Student: Which surface of the target does this antibody Fv cover?

Tutor: A mostly helical patch, with neighbouring loops, on a helix-turn-helix transcriptional regulator from Lactobacillales. All structures and outcomes here come from computation, not from experiment.

Student: The target sequence is: MYTKEGDNINSILKNSSIKRYRQFAGYTQKSLSSELNIPLSTYRQKEQGRTSFSDNEKEKIKAIFSRKIGRVTIDDIFFN

The starting design is: VH: EVQLLESGGDLIQPGGSLRLSCAASGVTFSNYPASWVRQAPGKGLEWVSIIPAGGKTRYADSVKGRFTISRDNSKNTLYLQMHSLRAEDTAVYYCARFQGPFPFGVWGKGTTVTVSS VL: DIVMTQSPSFLSASVGDRVTITCRASQGDDKFLAWYQQKPGKAPKLLIQAASTLQSGVPSRFSGSGSGTEFTLTISSLQPEDFATYYCQQAGGTKFTFGQGTKVEIK

Folding the sequences together gives this model.
Amino acid sequence: MYTKEGDNINSILKNSSIKRYRQFAGYTQKSLSSELNIPLSTYRQKEQGRTSFSDNEKEKIKAIFSRKIGRVTIDDIFFN
Amino acid sequence: EVQLLESGGDLIQPGGSLRLSCAASGVTFSNYPASWVRQAPGKGLEWVSIIPAGGKTRYADSVKGRFTISRDNSKNTLYLQMHSLRAEDTAVYYCARFQGPFPFGVWGKGTTVTVSS
Amino acid sequence: DIVMTQSPSFLSASVGDRVTITCRASQGDDKFLAWYQQKPGKAPKLLIQAASTLQSGVPSRFSGSGSGTEFTLTISSLQPEDFATYYCQQAGGTKFTFGQGTKVEIK
């Protein structure tokens, strides 16, 4: 998979995957960042793809989204 | 082998109420979003409502306040309670479920609702 | 609500033709668009999710592309079994709106 300049298309859509799952789960950036116990500005940077979610953050997000939406995987949220 | 089977479609007068059921076999509704989608005669698909596993139900504006989606995971069954039915609600109603994290990958065969005086 | 507009609404084509169907969302900036095929008297069948991901069992002549507000479904070499109505859908977030459909008919 490649980006726009020969890169994988998933890197372009990466931020929108988690955003859409968050919206479907019923969370704002503020309410999800609060549940994760991270500052809103930090959450925004991570959702925009400027910095990475830690493994612990990814697992917590997976658990939150799975409870609200239904079965989702780390790959579904962060890498698809 | 049929995985989703709708029932409860009928001929009903305007203003009436009707409850549709969708029984699943070979697949489960638990832990997946499930949805109703309708199609009026000769027309396109119209999303009606969705119920996620644990989160907020959602509705198309055309049915808000009149329709209620629900499910009973112990019976592996999805429901659509319809009130204040109108002629424009006449359609085949499909039951659909997410296939994994993706949209409607599992569909029933549909049940027909006709609202006519 | 998001309005999903397909183009064309109707298309006449021959076996072997390359067919392209366009879907435009009135708003949106993500990949959560799905494509469905429906044959008369049958339930819809999911072909493509996330704009470009082909579902298992769907022939490789089907492909999807696009992002933001413009998306396409392409059939590289139309087969007799591909004459059907095709729908796009905004699939994700809070609404799951379908386009009006594109009927593909034999010429």

Tutor: Numbering runs sequentially along each chain. H: and L: mark the binder's heavy and light chains; residues without a prefix belong to the target.

Student: The first candidate has tyrosine in place of L:Asp30, which forms a salt bridge with Arg20, and asparagine in place of L:Thr94, which grazes Gln23. How does it fare?

Tutor: It scores below the starting design and has no reliable pose. Losing the charge pair may matter, but the two swaps cannot be separated.

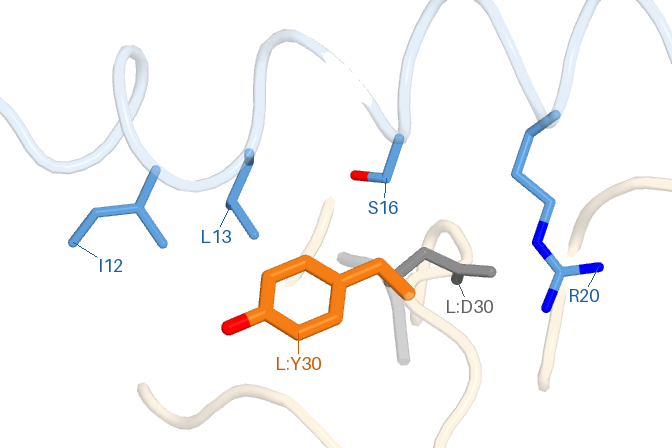
Tyrosine in place of L:Asp30, overlaid on the earlier pose near Ser16 and Arg20, with the old side chain gray, the new one orange and target residues blue. These views use one predicted model apiece and draw its polar contacts as dashes; the text follows the consensus of the predictions, so the two can differ.

Student: What about glutamine in place of L:Phe32, which rests against Ser17 and Arg20?

Tutor: Predicted affinity decreases, and the binder's placement becomes uncertain. A flat ring probably covers this stretch of helix better than a flexible polar chain.

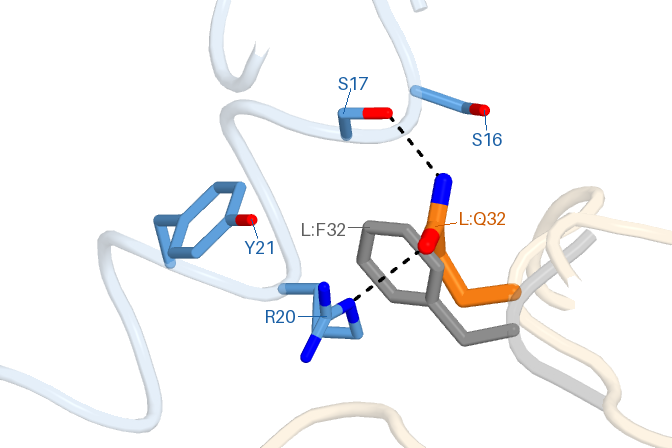
Glutamine in place of L:Phe32, with Ser17 and Arg20.

Student: H:Arg58 hydrogen-bonds to the backbone of Gln23 and Phe24. Suppose it is tyrosine?

Tutor: That outperforms the start in silico and becomes the running best. H:Tyr58 keeps the bond to Phe24 and also lies against that residue, though H:Gly54 loses a backbone bond to Arg67. Combining a polar tip with a packing surface is the likely advantage.

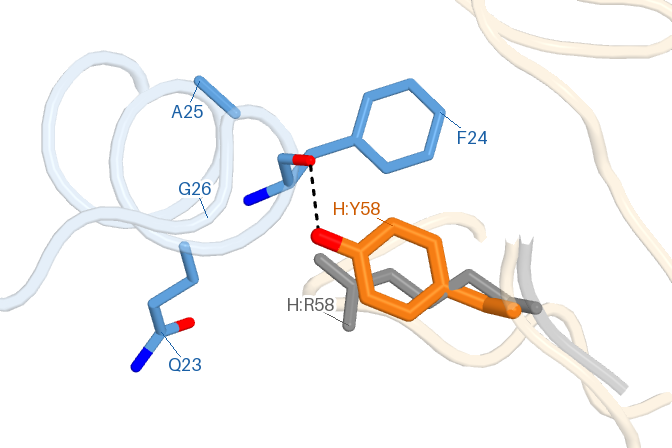
Tyrosine in place of H:Arg58, with Gln23 and Phe24.

Student: Now leucine in place of H:Pro52, which contacts Phe24 and Ile69, and glutamate in place of L:Asp30, currently without a stable partner?

Tutor: Predicted affinity increases, so both carry forward. H:Leu52 meets the same hydrophobic pair, perhaps filling the space better, while L:Glu30 finds no lasting contact. H:Tyr32 reaches Arg71, H:Tyr58 bonds to Gln23 and the Arg67 bond returns, but H:Gly55 releases Lys68. Neither swap can take sole credit.

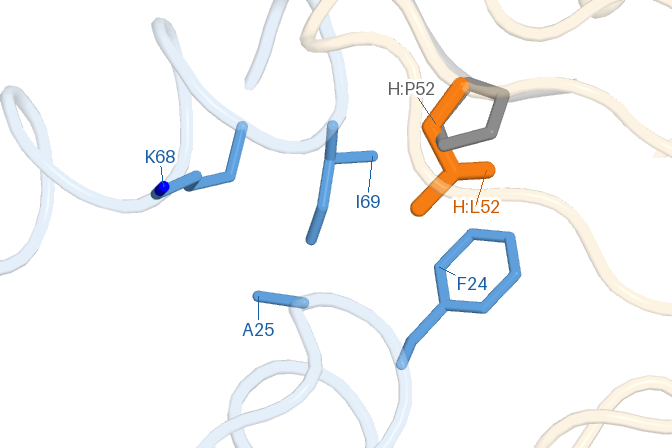
Leucine in place of H:Pro52, with Phe24 and Ile69.

Student: H:Phe102 only brushes Tyr21, and L:Phe32 still covers Ser17 and Arg20. What do tyrosine in place of H:Phe102 and histidine in place of L:Phe32 do?

Tutor: The candidate scores far below the running best. No dependable pose emerges, so contacts cannot show which of these more polar rings is responsible.

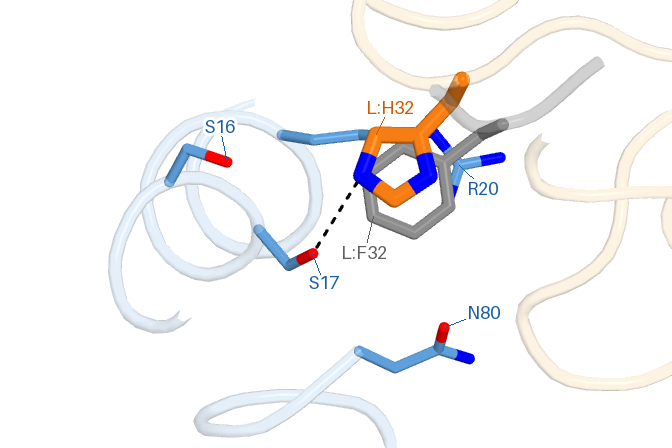
Histidine in place of L:Phe32, with Ser17 and Arg20.

Student: And leucine in place of both those phenylalanines?

Tutor: Predicted affinity decreases sharply. The binder shifts: L:Leu32 meets Ser16 instead, H:Leu102 holds no consistent contact, and H:Tyr58 loses Gln23. Hydrophobicity alone seems insufficient at one or both positions.

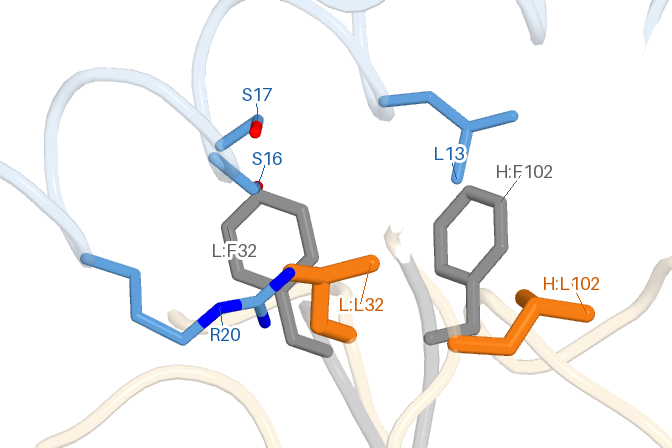
Leucine in place of L:Phe32 and H:Phe102, near Ser16, Ser17 and Arg20, with the old binder overlaid on the new pose.

Student: What if tyrosine in place of H:Phe102, at the edge of Tyr21, comes with serine in place of L:Gly92, which skims Arg20?

Tutor: It underperforms badly in silico, without a trustworthy pose. Two candidates with that tyrosine now share this result, which casts suspicion on it without isolating it.

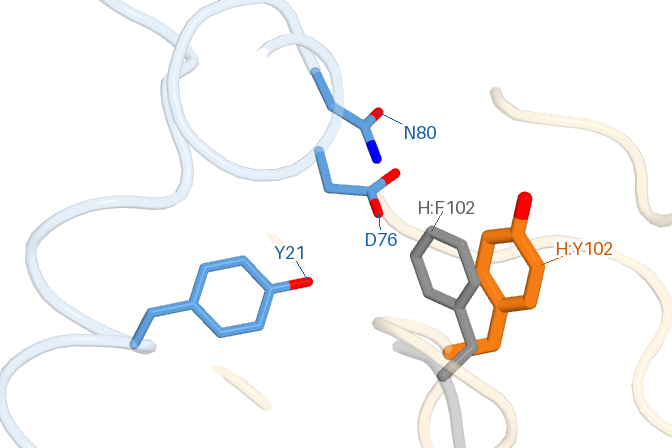
Tyrosine in place of H:Phe102, with Tyr21, Asp76 and Asn80.

Student: H:Tyr58 lies against Phe24 and bonds to the backbone there and at Gln23. How does serine in its place do?

Tutor: Far below the running best. H:Ser58 makes no stable contact, and the H:Gly54 bond to Arg67 goes. Serine has a hydroxyl too, but presumably cannot reach the backbone, and it offers no ring.

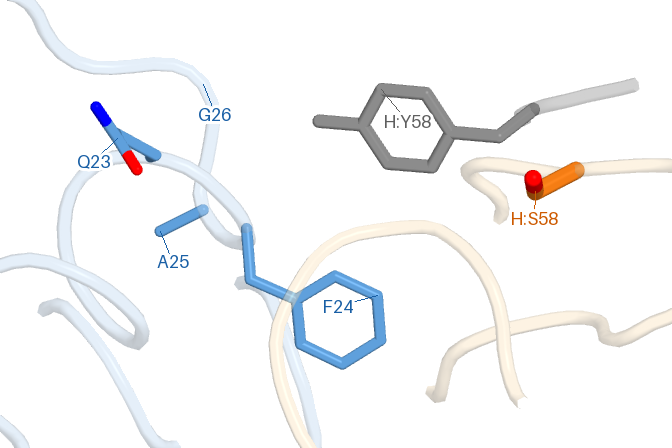
Serine in place of H:Tyr58, with Gln23 and Phe24.

Student: Consider leucine in place of H:Pro33, which touches Ile69, and valine in place of H:Pro101, which touches Asp76.

Tutor: Predicted affinity decreases steeply. H:Leu33 adds Phe24, H:Val101 moves onto Tyr21 and Phe24, and H:Tyr58 loses its Gln23 bond. The extra hydrophobic contact may come with crowding or altered loop shapes.

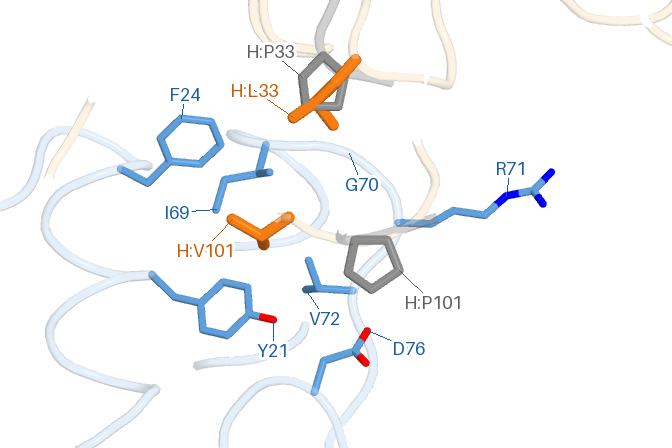
Valine in place of H:Pro101 and leucine in place of H:Pro33, with Tyr21, Phe24, Ile69 and Asp76.

Student: What of glycine in place of that same H:Pro101, with leucine in place of H:Phe98, which leans on Phe24?

Tutor: This pair scores above the running best and replaces it. H:Leu98 keeps Phe24, and the H:Gly101 backbone hydrogen-bonds to Tyr21, although the Arg67 bond is lost. Smaller residues may let the loop settle closer, but their contributions are not separated.

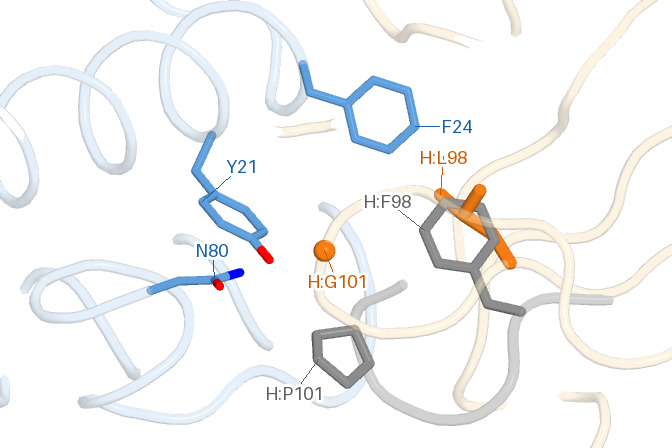
Glycine in place of H:Pro101 and leucine in place of H:Phe98, near Tyr21 and Phe24, with the old binder overlaid on the new pose.

Student: Next, arginine in place of H:Gly101, with its Tyr21 bond, and valine in place of L:Ala91, which lightly touches Arg20?

Tutor: The candidate underperforms in silico. H:Arg101 forms a salt bridge with Asp76 and bonds to the Asp75 backbone, while L:Val91 engages Arg20 and Phe24. However, H:Leu98 leaves Phe24, H:Phe102 leaves Arg20, and a salt bridge that L:Glu30 has by now formed with Arg20 breaks. The added bulk may displace more than it contributes.

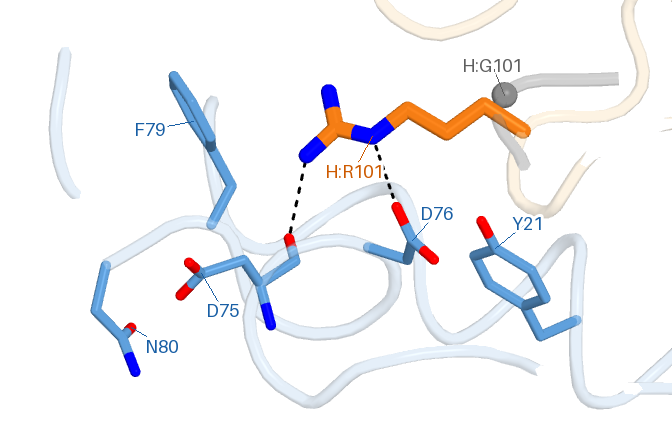
Arginine in place of H:Gly101, with Tyr21, Asp75 and Asp76.

Student: In the running best, H:Phe102 now sits against Arg20, Tyr21 and Phe24. What happens with arginine in its place?

Tutor: Predicted affinity decreases greatly. H:Arg102 keeps the two aromatic partners but not Arg20; H:Leu98 loses Phe24, and H:Gly101 its Tyr21 bond. A positive charge probably suits neither this hydrophobic spot nor nearby Arg20.

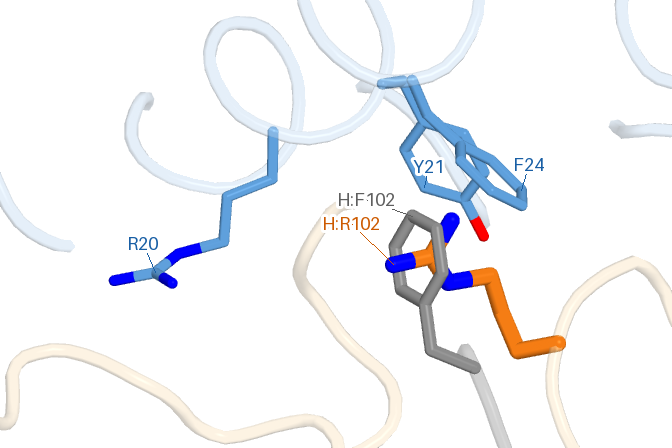
Arginine in place of H:Phe102, with Arg20, Tyr21 and Phe24.

Student: How about alanine in place of H:Leu52, which spans Phe24 and Ile69, and glutamine in place of H:Lys56, which has no regular partner?

Tutor: Together they score far below the running best. H:Ala52 keeps only Phe24, and H:Gln56 just brushes Phe24 and Gly26. Other contacts reshuffle, with H:Leu98 losing Phe24. Alanine is probably too short to bridge to Ile69, though the glutamine may also contribute.

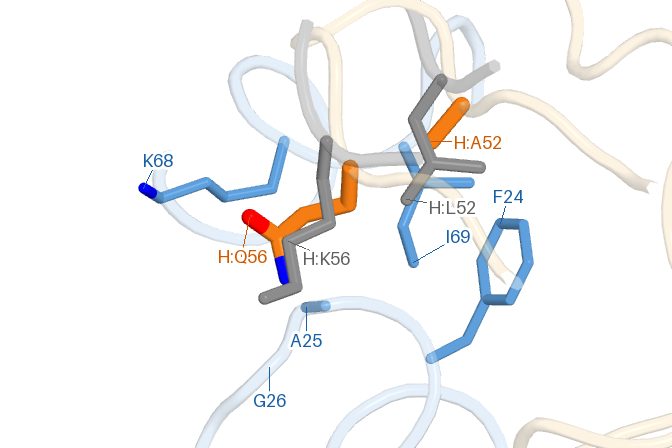
Alanine in place of H:Leu52 and glutamine in place of H:Lys56, with Phe24, Gly26 and Ile69.

Student: And isoleucine alone in place of H:Pro33, beside Ile69?

Tutor: It underperforms by a wide margin in silico. H:Ile33 still touches Ile69, and only the H:Tyr32 contact with Arg71 disappears, which hardly explains the size of the drop. Given the earlier leucine result, proline's compact ring may be shaping this loop.

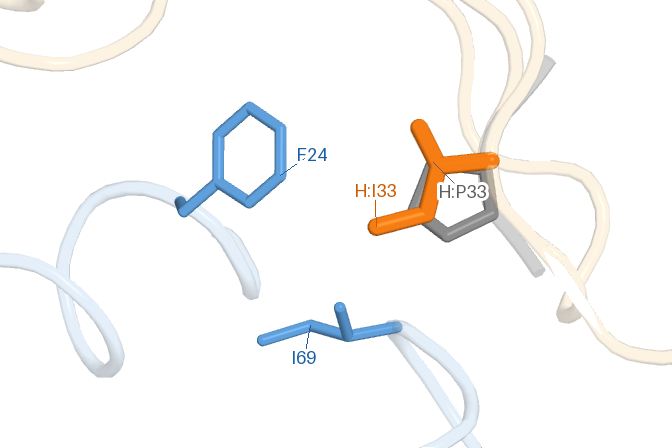
Isoleucine in place of H:Pro33, with Phe24 and Ile69.

Student: L:Phe32 now covers Ser17, Arg20 and Asn80, while L:Thr94 grazes Gln23 and Phe24. What about asparagine in place of L:Phe32 and isoleucine in place of L:Thr94?

Tutor: There is a large decrease in predicted affinity. L:Asn32 hydrogen-bonds to Arg20 and L:Ile94 meets Phe24, but the pose moves, breaking the L:Glu30 salt bridge and the L:Lys31 bond to the Asn80 backbone. As with glutamine, an amide seems a poor substitute for the ring, though isoleucine may share the blame.

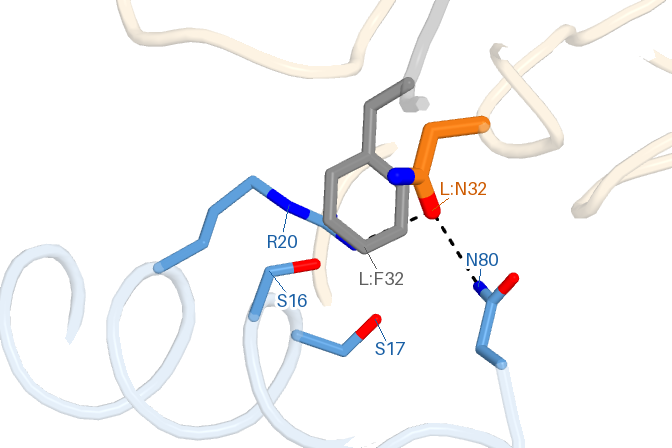
Asparagine in place of L:Phe32, with Ser17, Arg20 and Asn80.

Student: What does tyrosine in place of H:Phe102, against Arg20, Tyr21 and Phe24, do by itself?

Tutor: It scores below the running best. H:Tyr102 only skims Arg20, Tyr21 and Asn80. The Tyr21 bond passes from H:Gly101 to H:Gly100, H:Leu98 leaves Phe24, and the L:Glu30 salt bridge goes. The hydroxyl apparently keeps the ring from seating.

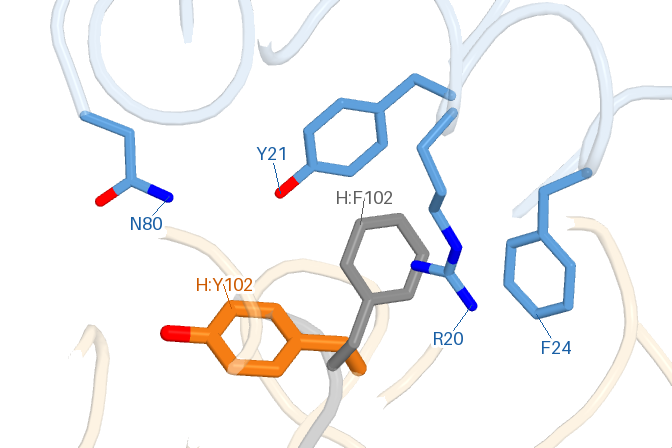
Tyrosine in place of H:Phe102, with Arg20, Tyr21, Phe24 and Asn80.

Student: Take tryptophan in place of H:Asn31, whose backbone bonds to that of Arg71, and histidine in place of L:Phe32, over Ser17, Arg20 and Asn80.

Tutor: Predicted affinity is about unchanged, and the running best stays. H:Trp31 keeps the backbone bond and also lies against Arg71. L:His32 retains only Ser17, and the L:Glu30 salt bridge is lost. A gain may offset a loss, or both swaps may be tolerated.

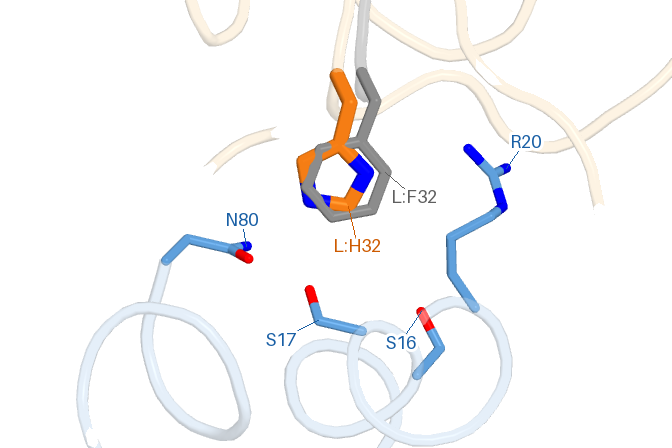
Histidine in place of L:Phe32, with Ser17, Arg20 and Asn80.

Student: Which design is best overall?

Tutor: The one carrying H:Leu52, H:Tyr58, H:Leu98, H:Gly101 and L:Glu30. It scores far above the start, with a confidently predicted interface. Its sequence is: VH: EVQLLESGGDLIQPGGSLRLSCAASGVTFSNYPASWVRQAPGKGLEWVSIILAGGKTYYADSVKGRFTISRDNSKNTLYLQMHSLRAEDTAVYYCARLQGGFPFGVWGKGTTVTVSS VL: DIVMTQSPSFLSASVGDRVTITCRASQGDEKFLAWYQQKPGKAPKLLIQAASTLQSGVPSRFSGSGSGTEFTLTISSLQPEDFATYYCQQAGGTKFTFGQGTKVEIK

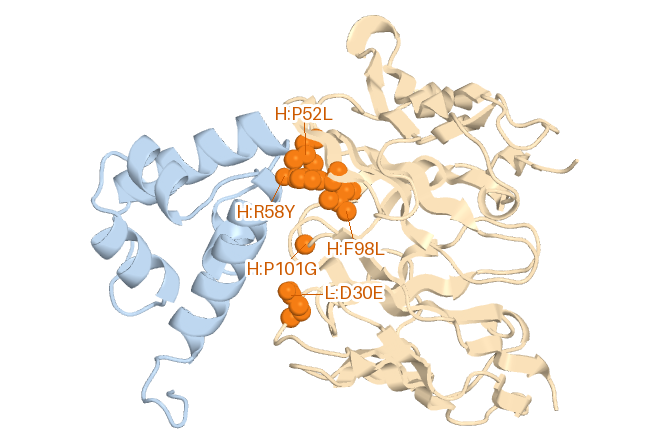
The whole final complex, with the target pale blue, the binder pale orange and side chains that differ from the start as orange spheres.

Student: So what does this target want from a binder?

Tutor: The predictions favor a hydrophobic cluster around Phe24, made of H:Ile50, H:Leu52, H:Tyr58, H:Leu98, H:Phe102 and L:Phe96. Within it, H:52 should be long enough to reach Ile69, H:58 does best with a ring that also hydrogen-bonds to the backbone, and H:102 with plain phenylalanine. They also favor proline at H:33, glycine at H:101 beside Tyr21, an aromatic ring at L:32 and probably an acid at L:30 for Arg20. Backbone bonds to Lys68, Ile69, Arg71 and Asn80 hold the edges.

They disfavor charge or a hydroxyl at H:102, amides at L:32, short side chains at H:58 and probably H:52, and added bulk at H:33 and probably H:101. Above all, they warn against new contacts that disturb those already around Arg20, Tyr21 and Phe24.